# Fitting an antibody to the ATP-cone domain of NrdR

How does an antibody grip a helical surface where glutamates sit right beside hydrophobic side chains? Carboxylates need polar partners to replace the water they lose on burial, while their oily neighbours need close, nonpolar cover. This is the problem posed by a site on the ATP-cone domain of NrdR, a transcriptional repressor from Streptococcus pneumoniae.

Target sequence: LVVVKKDGTREQFSRDKIFNGIIRSAQKRPVSSDEINMVVNRIEQKLRGRNENEIQSEDIGSLVMEELAELDEITYVRFASVYRSFKDVSE

Starting antibody Fv: VH: QVQLVQSGAEVKKPGASVKVSCKASGYTFTKSFMHWVRQAPGQGLEWVGWIFIKRDTPFYAQKFRGRVTMTRDTSISTAYMELSRLRSDDTAVYYCARDYVSNPPNIFAFDPWGRGTLVTVSS VL: QAVLTQPPSVSGAPGQRVTISCTGSSSNIGGGYVVHWYQQLPGTAPKLLIYENDERPSGVPDRFSGSKSGTSASLAITGLQAEDEADYYCQSLDLSSLTFVFGGGTQLTVL

Here is the predicted structure of the unmutated complex.
């Protein structure tokens, strides 16, 4: 599974990258590493279930935000600031 | 059709409390934040706070902490804002506004807004 | 008291172009958070006009456009029409407090 970044570069899908992004947003929140791993598992399953060999990095960000709204709303708001910054620099 | 229907105008005396309701329809109520925003006569928009509907967890602007309580009842798709110890400068139109958790996300855009509830505080 | 600064008023003749500025700081617009714009017609609730800096909801004419650069955002209206006479508000997130902030509003008059 290949991730296509906004600048056109390609990299392999990384669970650790998603996990670390969430853990940074979840600082001082009642969110366990087990819960974050389950979020990452669900995201990976959704992406691999699309029957596509390439995905846009923005799609990952959208899925993370969807999951975080279910998990912890403050973590969601903090993650959205990183997603927003990413979107702003892409042009 | 997404709609937010707010309760009617209120006239209150200083020191009283008011509770404004906002009934949602046409979308998944629990996939949203409900924001409350007020507008004093002839003035601009002032954010009061939000409540995340699914978990009933509010977050308030510092100015209103200790006087505002935001709640909801998911069985009737209704959000509430209660403001206590009212003062004359609390006279304003109070709006509810939906912040829907969508894919792709409209990151914290408020759409739609209720029509507003006028709260008048006078002695 | 507004965290985001807008001119109190702007005016233009029908058919002309006007812009409305929205100036923030490094803790909101300058920190990369997006800007939304709302139109408030007289006696009505605000309505989402532009979201995520430059996107238009369905039903908003393409003569409305938005942009963002540095700590500022701008709403542009081309082909100005009488029905554009309204108050316009920008909105963003303040990252330091995690609170939502509005500009002070701009009254657009069509001459």
């Amino acid at each position: 599974l290949v991730v296509v970044k906004k600048d056109g570069t390609r990299e392999q899908f990384s669970r650790d990258k998603i996990f670390n992004g969430i853990i940074r947003s979840a600082q001082k929140r009642p969110v366990s590493s087990d819960e974050i791993n389950m979020v990452v598992n669900r995201i990976e399953q959704k992406l691999r279930g699309r029957n596509e060999n390439e995905i846009q990095s923005e799609d990952i960000g959208s899925l993370v935000m969807e999951e975080l709204a279910e998990l912890d709303e403050i973590t969601y708001v903090r993650f959205a600031s990183v997603y927003r910054s990413f979107k702003d620099v892409s042009e | 059709q997404v709609q937010l229907v707010q309760s009617g105008a209120e006239v209150k005396k200083p020191g009283a409390s008011v509770k404004v309701s906002c009934k949602a329809s046409g979308y998944t109520f629990t996939k949203s934040f409900m924001h409350w925003v007020r507008q004093a006569p002839g003035q601009g928009l002032e954010w009061v706070g939000w409540i995340f509907i699914k978990r009933d967890t509010p977050f308030y602007a510092q100015k209103f902490r200790g006087r505002v309580t935001m709640t909801r009842d998911t069985s009737i798709s209704t959000a509430y804002m209660e403001l206590s110890r009212l003062r004359s400068d609390d006279t304003a139109v109070y709006y509810c506004a939906r912040d829907y958790v969508s894919n792709p996300p409209n990151i914290f855009a408020f759409d739609p807004w209720g029509r507003g509830t006028l709260v008048t505080v006078s002695s | 008291q507004a965290v985001l600064t807008q001119p109190p008023s702007v005016s233009g003749a029908p058919g002309q172009r006007v812009t409305i500025s929205c100036t923030g700081s490094s803790s909101n617009i300058g920190g990369g958070y997006v800007v939304h714009w709302y139109q408030q017609l007289p006696g009505t609730a605000p309505k989402l006009l532009i979201y995520e800096n430059d996107e238009r909801p369905s039903g908003v004419p393409d003569r409305f456009s938005g942009s963002k650069s540095g700590t500022s955002a701008s709403l542009a209206i081309t082909g100005l029409q009488a029905e554009d006479e309204a108050d316009y508000y920008c909105q963003s997130l303040d990252l330091s407090s995690l609170t939502f902030v509005f500009g002070g509003g701009t009254q657009l008059t069509v001459l």

Every structure and binding effect here is computed, not measured. Numbering is sequential along each chain rather than by an antibody scheme.

At the start, CDR-H2 faces target E70 and E73, while CDR-H3 covers target M65, Y76, V77, A80 and Y83. Each mutant is built from, and compared with, the best design so far.

## 1. Heavy-chain P105I

Predicted affinity falls with heavy-chain P105I. The CDR-H3 proline rests against target M65 and Y83, whereas isoleucine finds no lasting partner, so the ring may fit this pose better. The starting design stays.

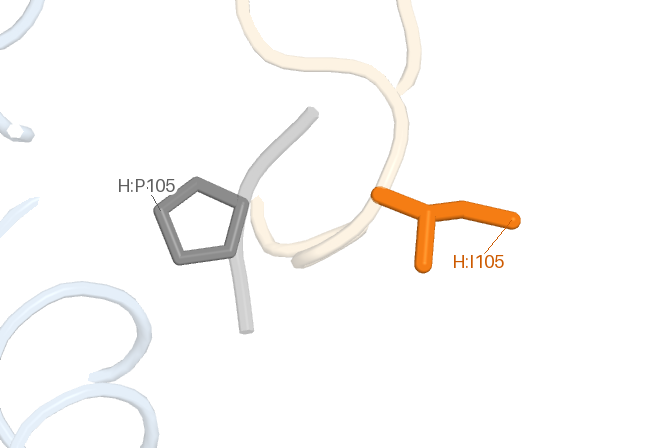
Heavy-chain P105I with the old binder laid onto the new pose, old side chain gray and new orange; target residues, blue in close-ups, are too distant to appear. These views use one predicted model apiece and draw its polar contacts as dashes; some don't hold up in repeat predictions, and the text doesn't count them.

## 2. Heavy-chain P104H and light-chain L98Y

Combining heavy-chain P104H with light-chain L98Y underperforms badly in silico. The proline grazes target S62, and the CDR-L3 leucine lies against target R78. The mutant cannot be placed reliably, so contacts cannot explain the loss, and both substitutions are dropped.

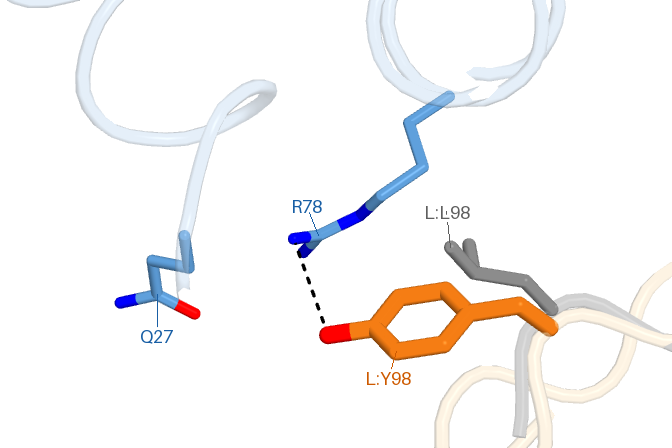
Light-chain L98Y with target Q27 and R78, the old binder overlaid on the new pose.

## 3. Heavy-chain P105I and light-chain Y33N

Paired with light-chain Y33N, heavy-chain P105I leaves predicted affinity about level. Isoleucine again loses the proline's contacts, while the CDR-L1 asparagine brushes target S81. New packing elsewhere, on target M65, V77 and R78, may compensate. Neither substitution is kept.

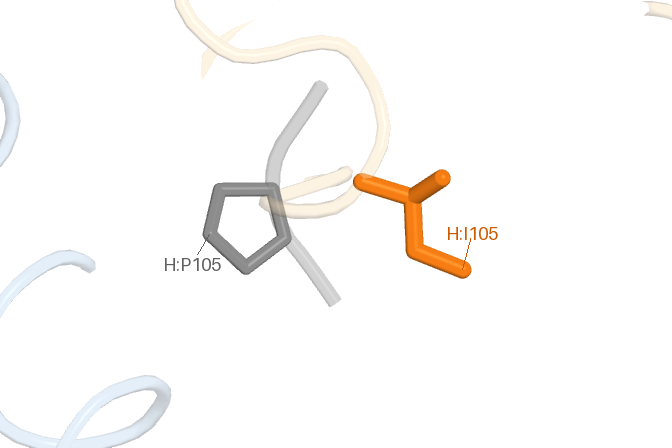
Heavy-chain P105I, the old binder overlaid on the new pose, with no target residue in range.

## 4. Heavy-chain V101Y and light-chain G31Q

With heavy-chain V101Y and light-chain G31Q, predicted affinity rises slightly. The CDR-H3 tyrosine keeps valine's contact with target Y76, reaches A69 and hydrogen-bonds to E70. The light-chain change merely trades a faint touch on target S85 for one on V82.

A ring tipped with a hydroxyl plausibly suits this boundary between oily and acidic surface, though the pairing prevents crediting it alone. Both substitutions carry forward.

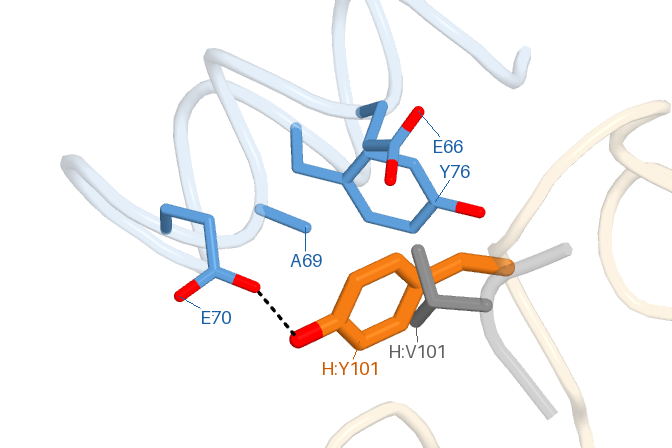
Heavy-chain V101Y with target E66, A69, E70 and Y76.

## 5. Heavy-chain F108H

Heavy-chain F108H makes little difference in silico and is set aside. Phenylalanine in CDR-H3 covers target Y76, V77 and A80. The smaller, more polar histidine ring retains Y76 and V77, which may be enough here.

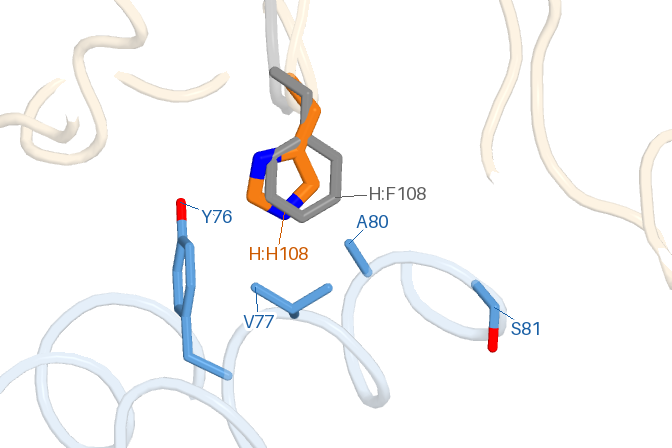
Heavy-chain F108H with target Y76, V77, A80 and S81.

## 6. Heavy-chain S102I

Predicted affinity holds steady with heavy-chain S102I. This CDR-H3 position swaps a hydrogen bond to target E66 for packing on the same residue. With adjustments elsewhere, the trade appears even, and serine stays.

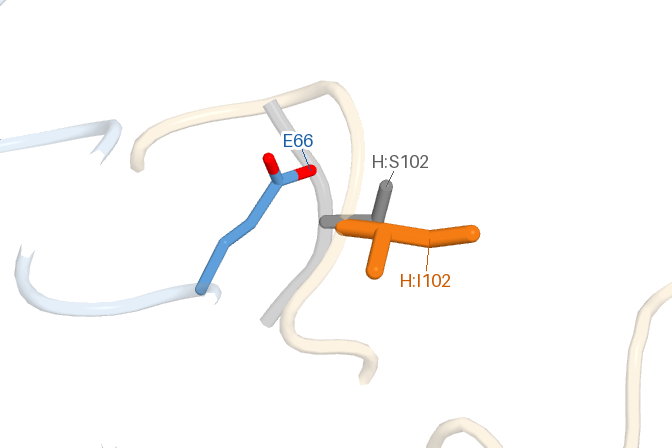
Heavy-chain S102I beside target E66.

## 7. Heavy-chain N106P

The heavy-chain N106P mutant underperforms in silico and is discarded. Proline meets target Y76 and A80 where asparagine has no regular partner, but the pose shifts and heavy-chain W50 leaves target E73 and I74. Restricting the CDR-H3 backbone may cost more than the new packing returns.

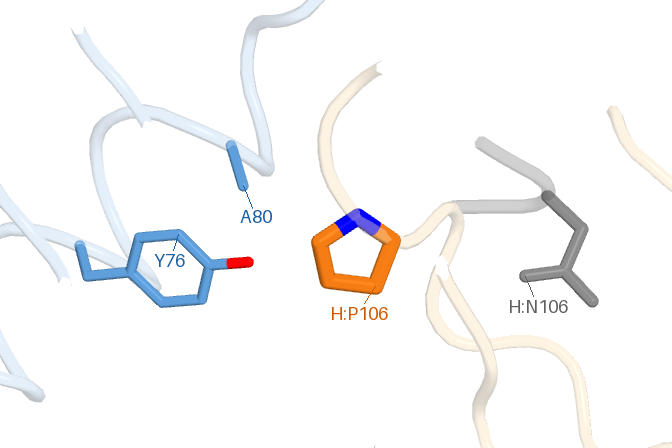
Heavy-chain N106P with target Y76 and A80, the old binder overlaid on the new pose.

## 8. Heavy-chain T57H and F108L

Together, heavy-chain T57H and F108L outperform the best design so far in silico. Histidine in CDR-H2 preserves threonine's hydrogen bond to target E73 and adds packing there. Leucine keeps phenylalanine's contacts and also reaches target S81.

The light chain adjusts too: its V34 gains a backbone hydrogen bond with target S81 and its E55 pairs with target K6, although its E52 loses a salt bridge to target R84. The benefit could come from either substitution or both, and both are kept.

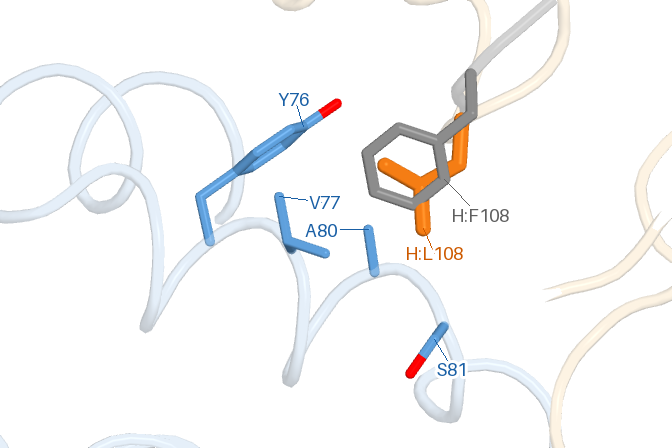
Heavy-chain F108L with target Y76, V77, A80 and S81.

## 9. Heavy-chain P105L

Heavy-chain P105L leaves predicted affinity essentially unchanged. By now the proline only skims target S62, so there may be little to lose when leucine makes no persistent contact. Proline remains.

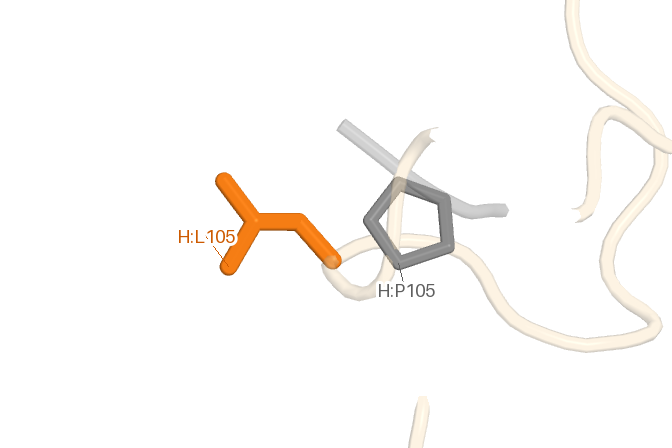
Heavy-chain P105L, the old binder overlaid on the new pose, with no target residue near enough to draw.

## 10. Heavy-chain H57S

A slight rise in predicted affinity follows heavy-chain H57S. Serine gives up packing on target E73 but keeps the hydrogen bond, and heavy-chain R55 regains a bond to the backbone of target A69. A small hydroxyl side chain may leave the arginine more room to settle. Serine carries forward.

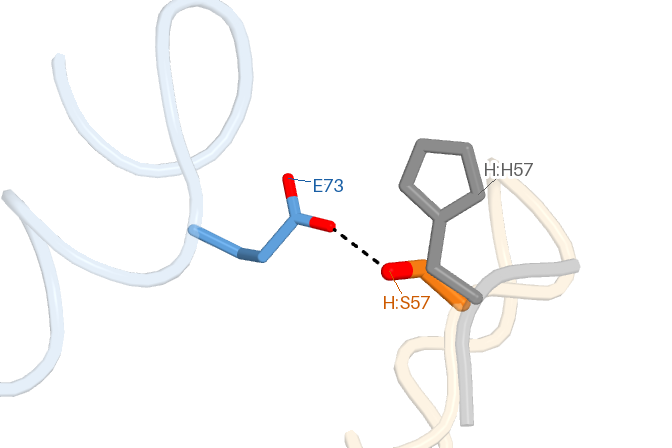
Heavy-chain H57S beside target E73.

## 11. Heavy-chain F33T and S57N

With heavy-chain F33T and S57N, predicted affinity falls sharply. The CDR-H1 phenylalanine spans target E73, Y76 and V77, and threonine holds none of them. Asparagine still bonds to target E73, making the lost ring the likelier cause, though it is not tested alone. Neither is adopted.

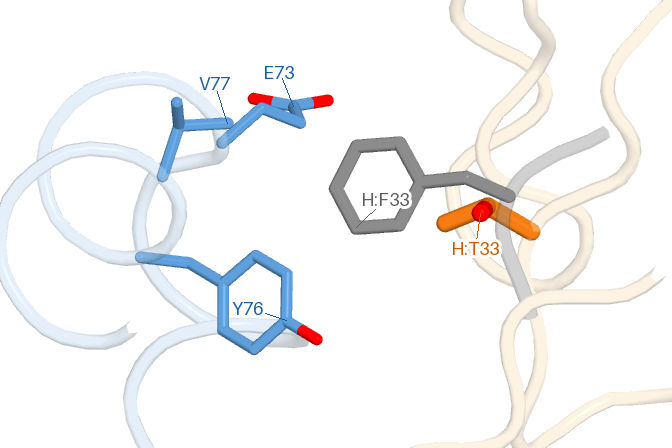
Heavy-chain F33T with target E73, Y76 and V77.

## 12. Heavy-chain P105I and L108Q

Heavy-chain P105I plus L108Q roughly ties the best design so far in silico. Isoleucine, like proline, makes only glancing contact. Glutamine leaves leucine's patch of target V77, A80 and S81 for M65 and Y76, suggesting room for alternative packing. The pair is not retained.

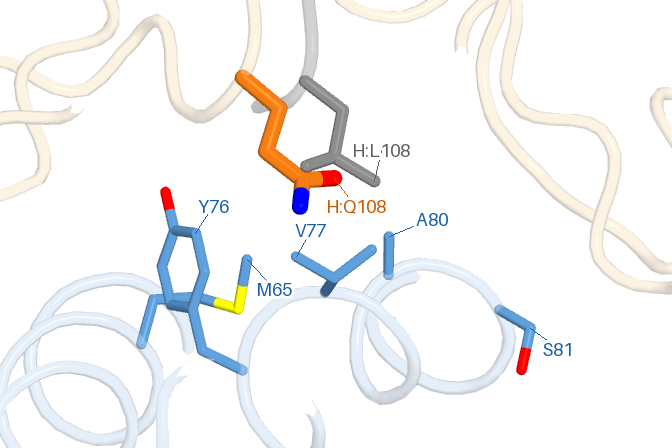
Heavy-chain L108Q with target M65, Y76, V77, A80 and S81.

## 13. Heavy-chain R55Y and S102K

The mutant carrying heavy-chain R55Y and S102K underperforms by a wide margin in silico and is dropped. Tyrosine still bonds to the backbone of target E70 but loses arginine's salt bridge with E73 and its backbone bond to A69. Lysine scarcely reaches target E66, serine's hydrogen-bond partner. Positive charge seems useful here only when well placed, although either substitution could drive the loss.

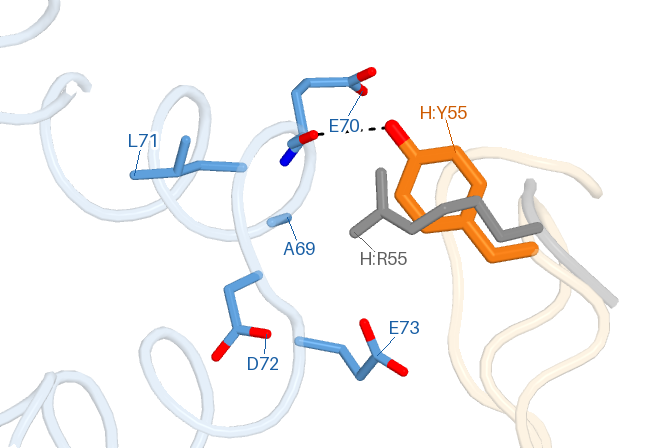
Heavy-chain R55Y with target A69 through E73.

## 14. Heavy-chain R55K and L108F

Heavy-chain R55K with L108F lowers predicted affinity, so neither stays. Lysine keeps the charge and bonds to the backbone of target E70 and L71, yet misses the E73 salt bridge. Phenylalanine covers leucine's patch plus target Y76. Arginine's branched head may be better at engaging backbone and carboxylate at once, but the returning ring could also contribute.

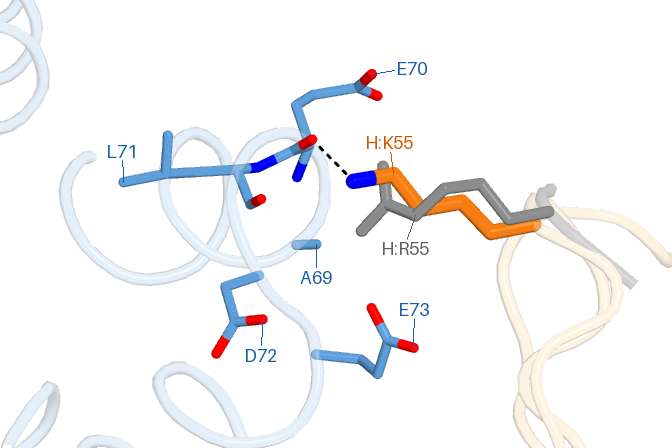
Heavy-chain R55K with target A69 through E73.

## 15. Heavy-chain S32H

Predicted affinity falls steeply with heavy-chain S32H. Neither side chain engages the target consistently, yet the pose shifts, and the flanking heavy-chain K31 and F33 lose target E66 and E73 respectively. Extra bulk may distort CDR-H1, so the effect is probably indirect. Serine is retained.

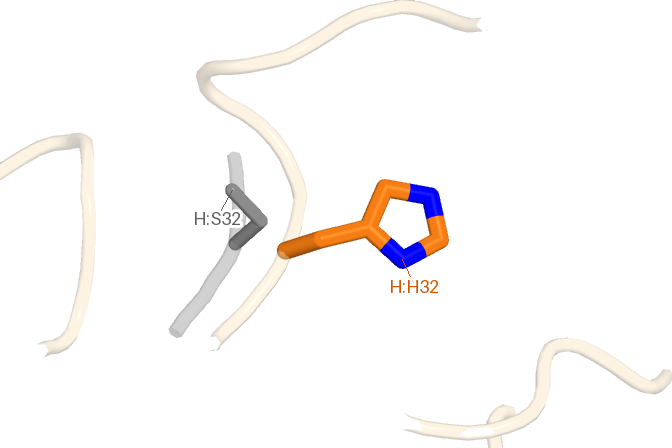
Heavy-chain S32H, the old binder overlaid on the new pose, with no target residue in range.

## 16. Heavy-chain K31H and L108T

Heavy-chain K31H and L108T together underperform in silico. Histidine, shorter and mostly neutral, loses lysine's salt bridge to target E66. Threonine keeps target A80 but trades V77 and S81 for M65 and Y83, which heavy-chain I107 releases. Either change could be responsible, and neither is kept.

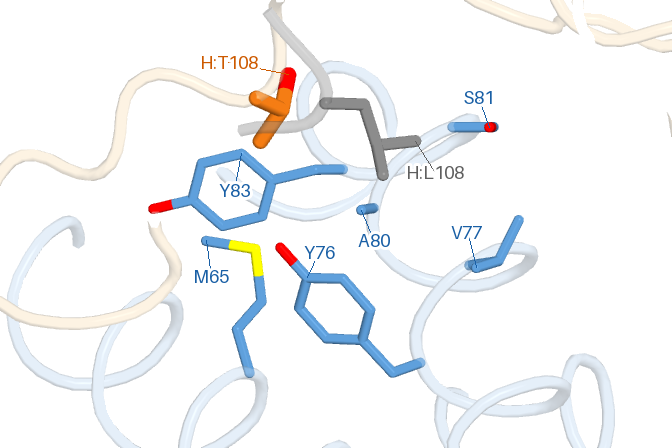
Heavy-chain L108T with target M65, Y76, V77, A80, S81 and Y83.

## What this target wants

The best design overall is mutant 10, carrying heavy-chain T57S, V101Y and F108L with light-chain G31Q. Its predicted affinity is far above that of the start, and its modelled interface is moderately confident.

Final Fv: VH: QVQLVQSGAEVKKPGASVKVSCKASGYTFTKSFMHWVRQAPGQGLEWVGWIFIKRDSPFYAQKFRGRVTMTRDTSISTAYMELSRLRSDDTAVYYCARDYYSNPPNILAFDPWGRGTLVTVSS VL: QAVLTQPPSVSGAPGQRVTISCTGSSSNIGQGYVVHWYQQLPGTAPKLLIYENDERPSGVPDRFSGSKSGTSASLAITGLQAEDEADYYCQSLDLSSLTFVFGGGTQLTVL

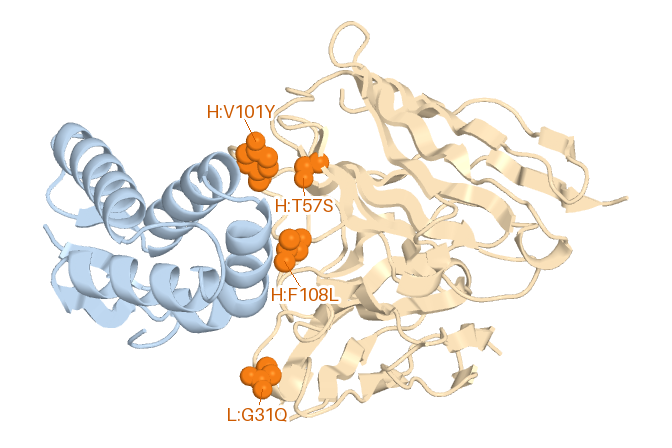
The whole final complex, target pale blue and binder pale orange, with side chains that differ from the start as orange spheres.

Along the acidic stretch, the predictions favor well-placed charges and hydrogen-bond donors. Heavy-chain K31, K54 and R55 pair with target E66, E70 and E73 respectively, and a small donor at heavy-chain position 57 supports the last of these.

Across the hydrophobic stretch, they favor aromatic cover from heavy-chain F33, W50 and Y101, with the tyrosine also reaching target E70. Leucine at heavy-chain position 108 fits against target V77, A80 and S81, although that position tolerates some variety. The light chain completes the modelled interface around target S81 and offers acidic partners to target K6, R84 and K87.

The predictions argue against bulk at heavy-chain position 32 and proline at 106, both of which shift the pose even though the original residues hold no lasting contact. On the less direct evidence of paired substitutions, they also discourage giving up the heavy-chain F33 ring or the salt bridges made by heavy-chain R55 and K31.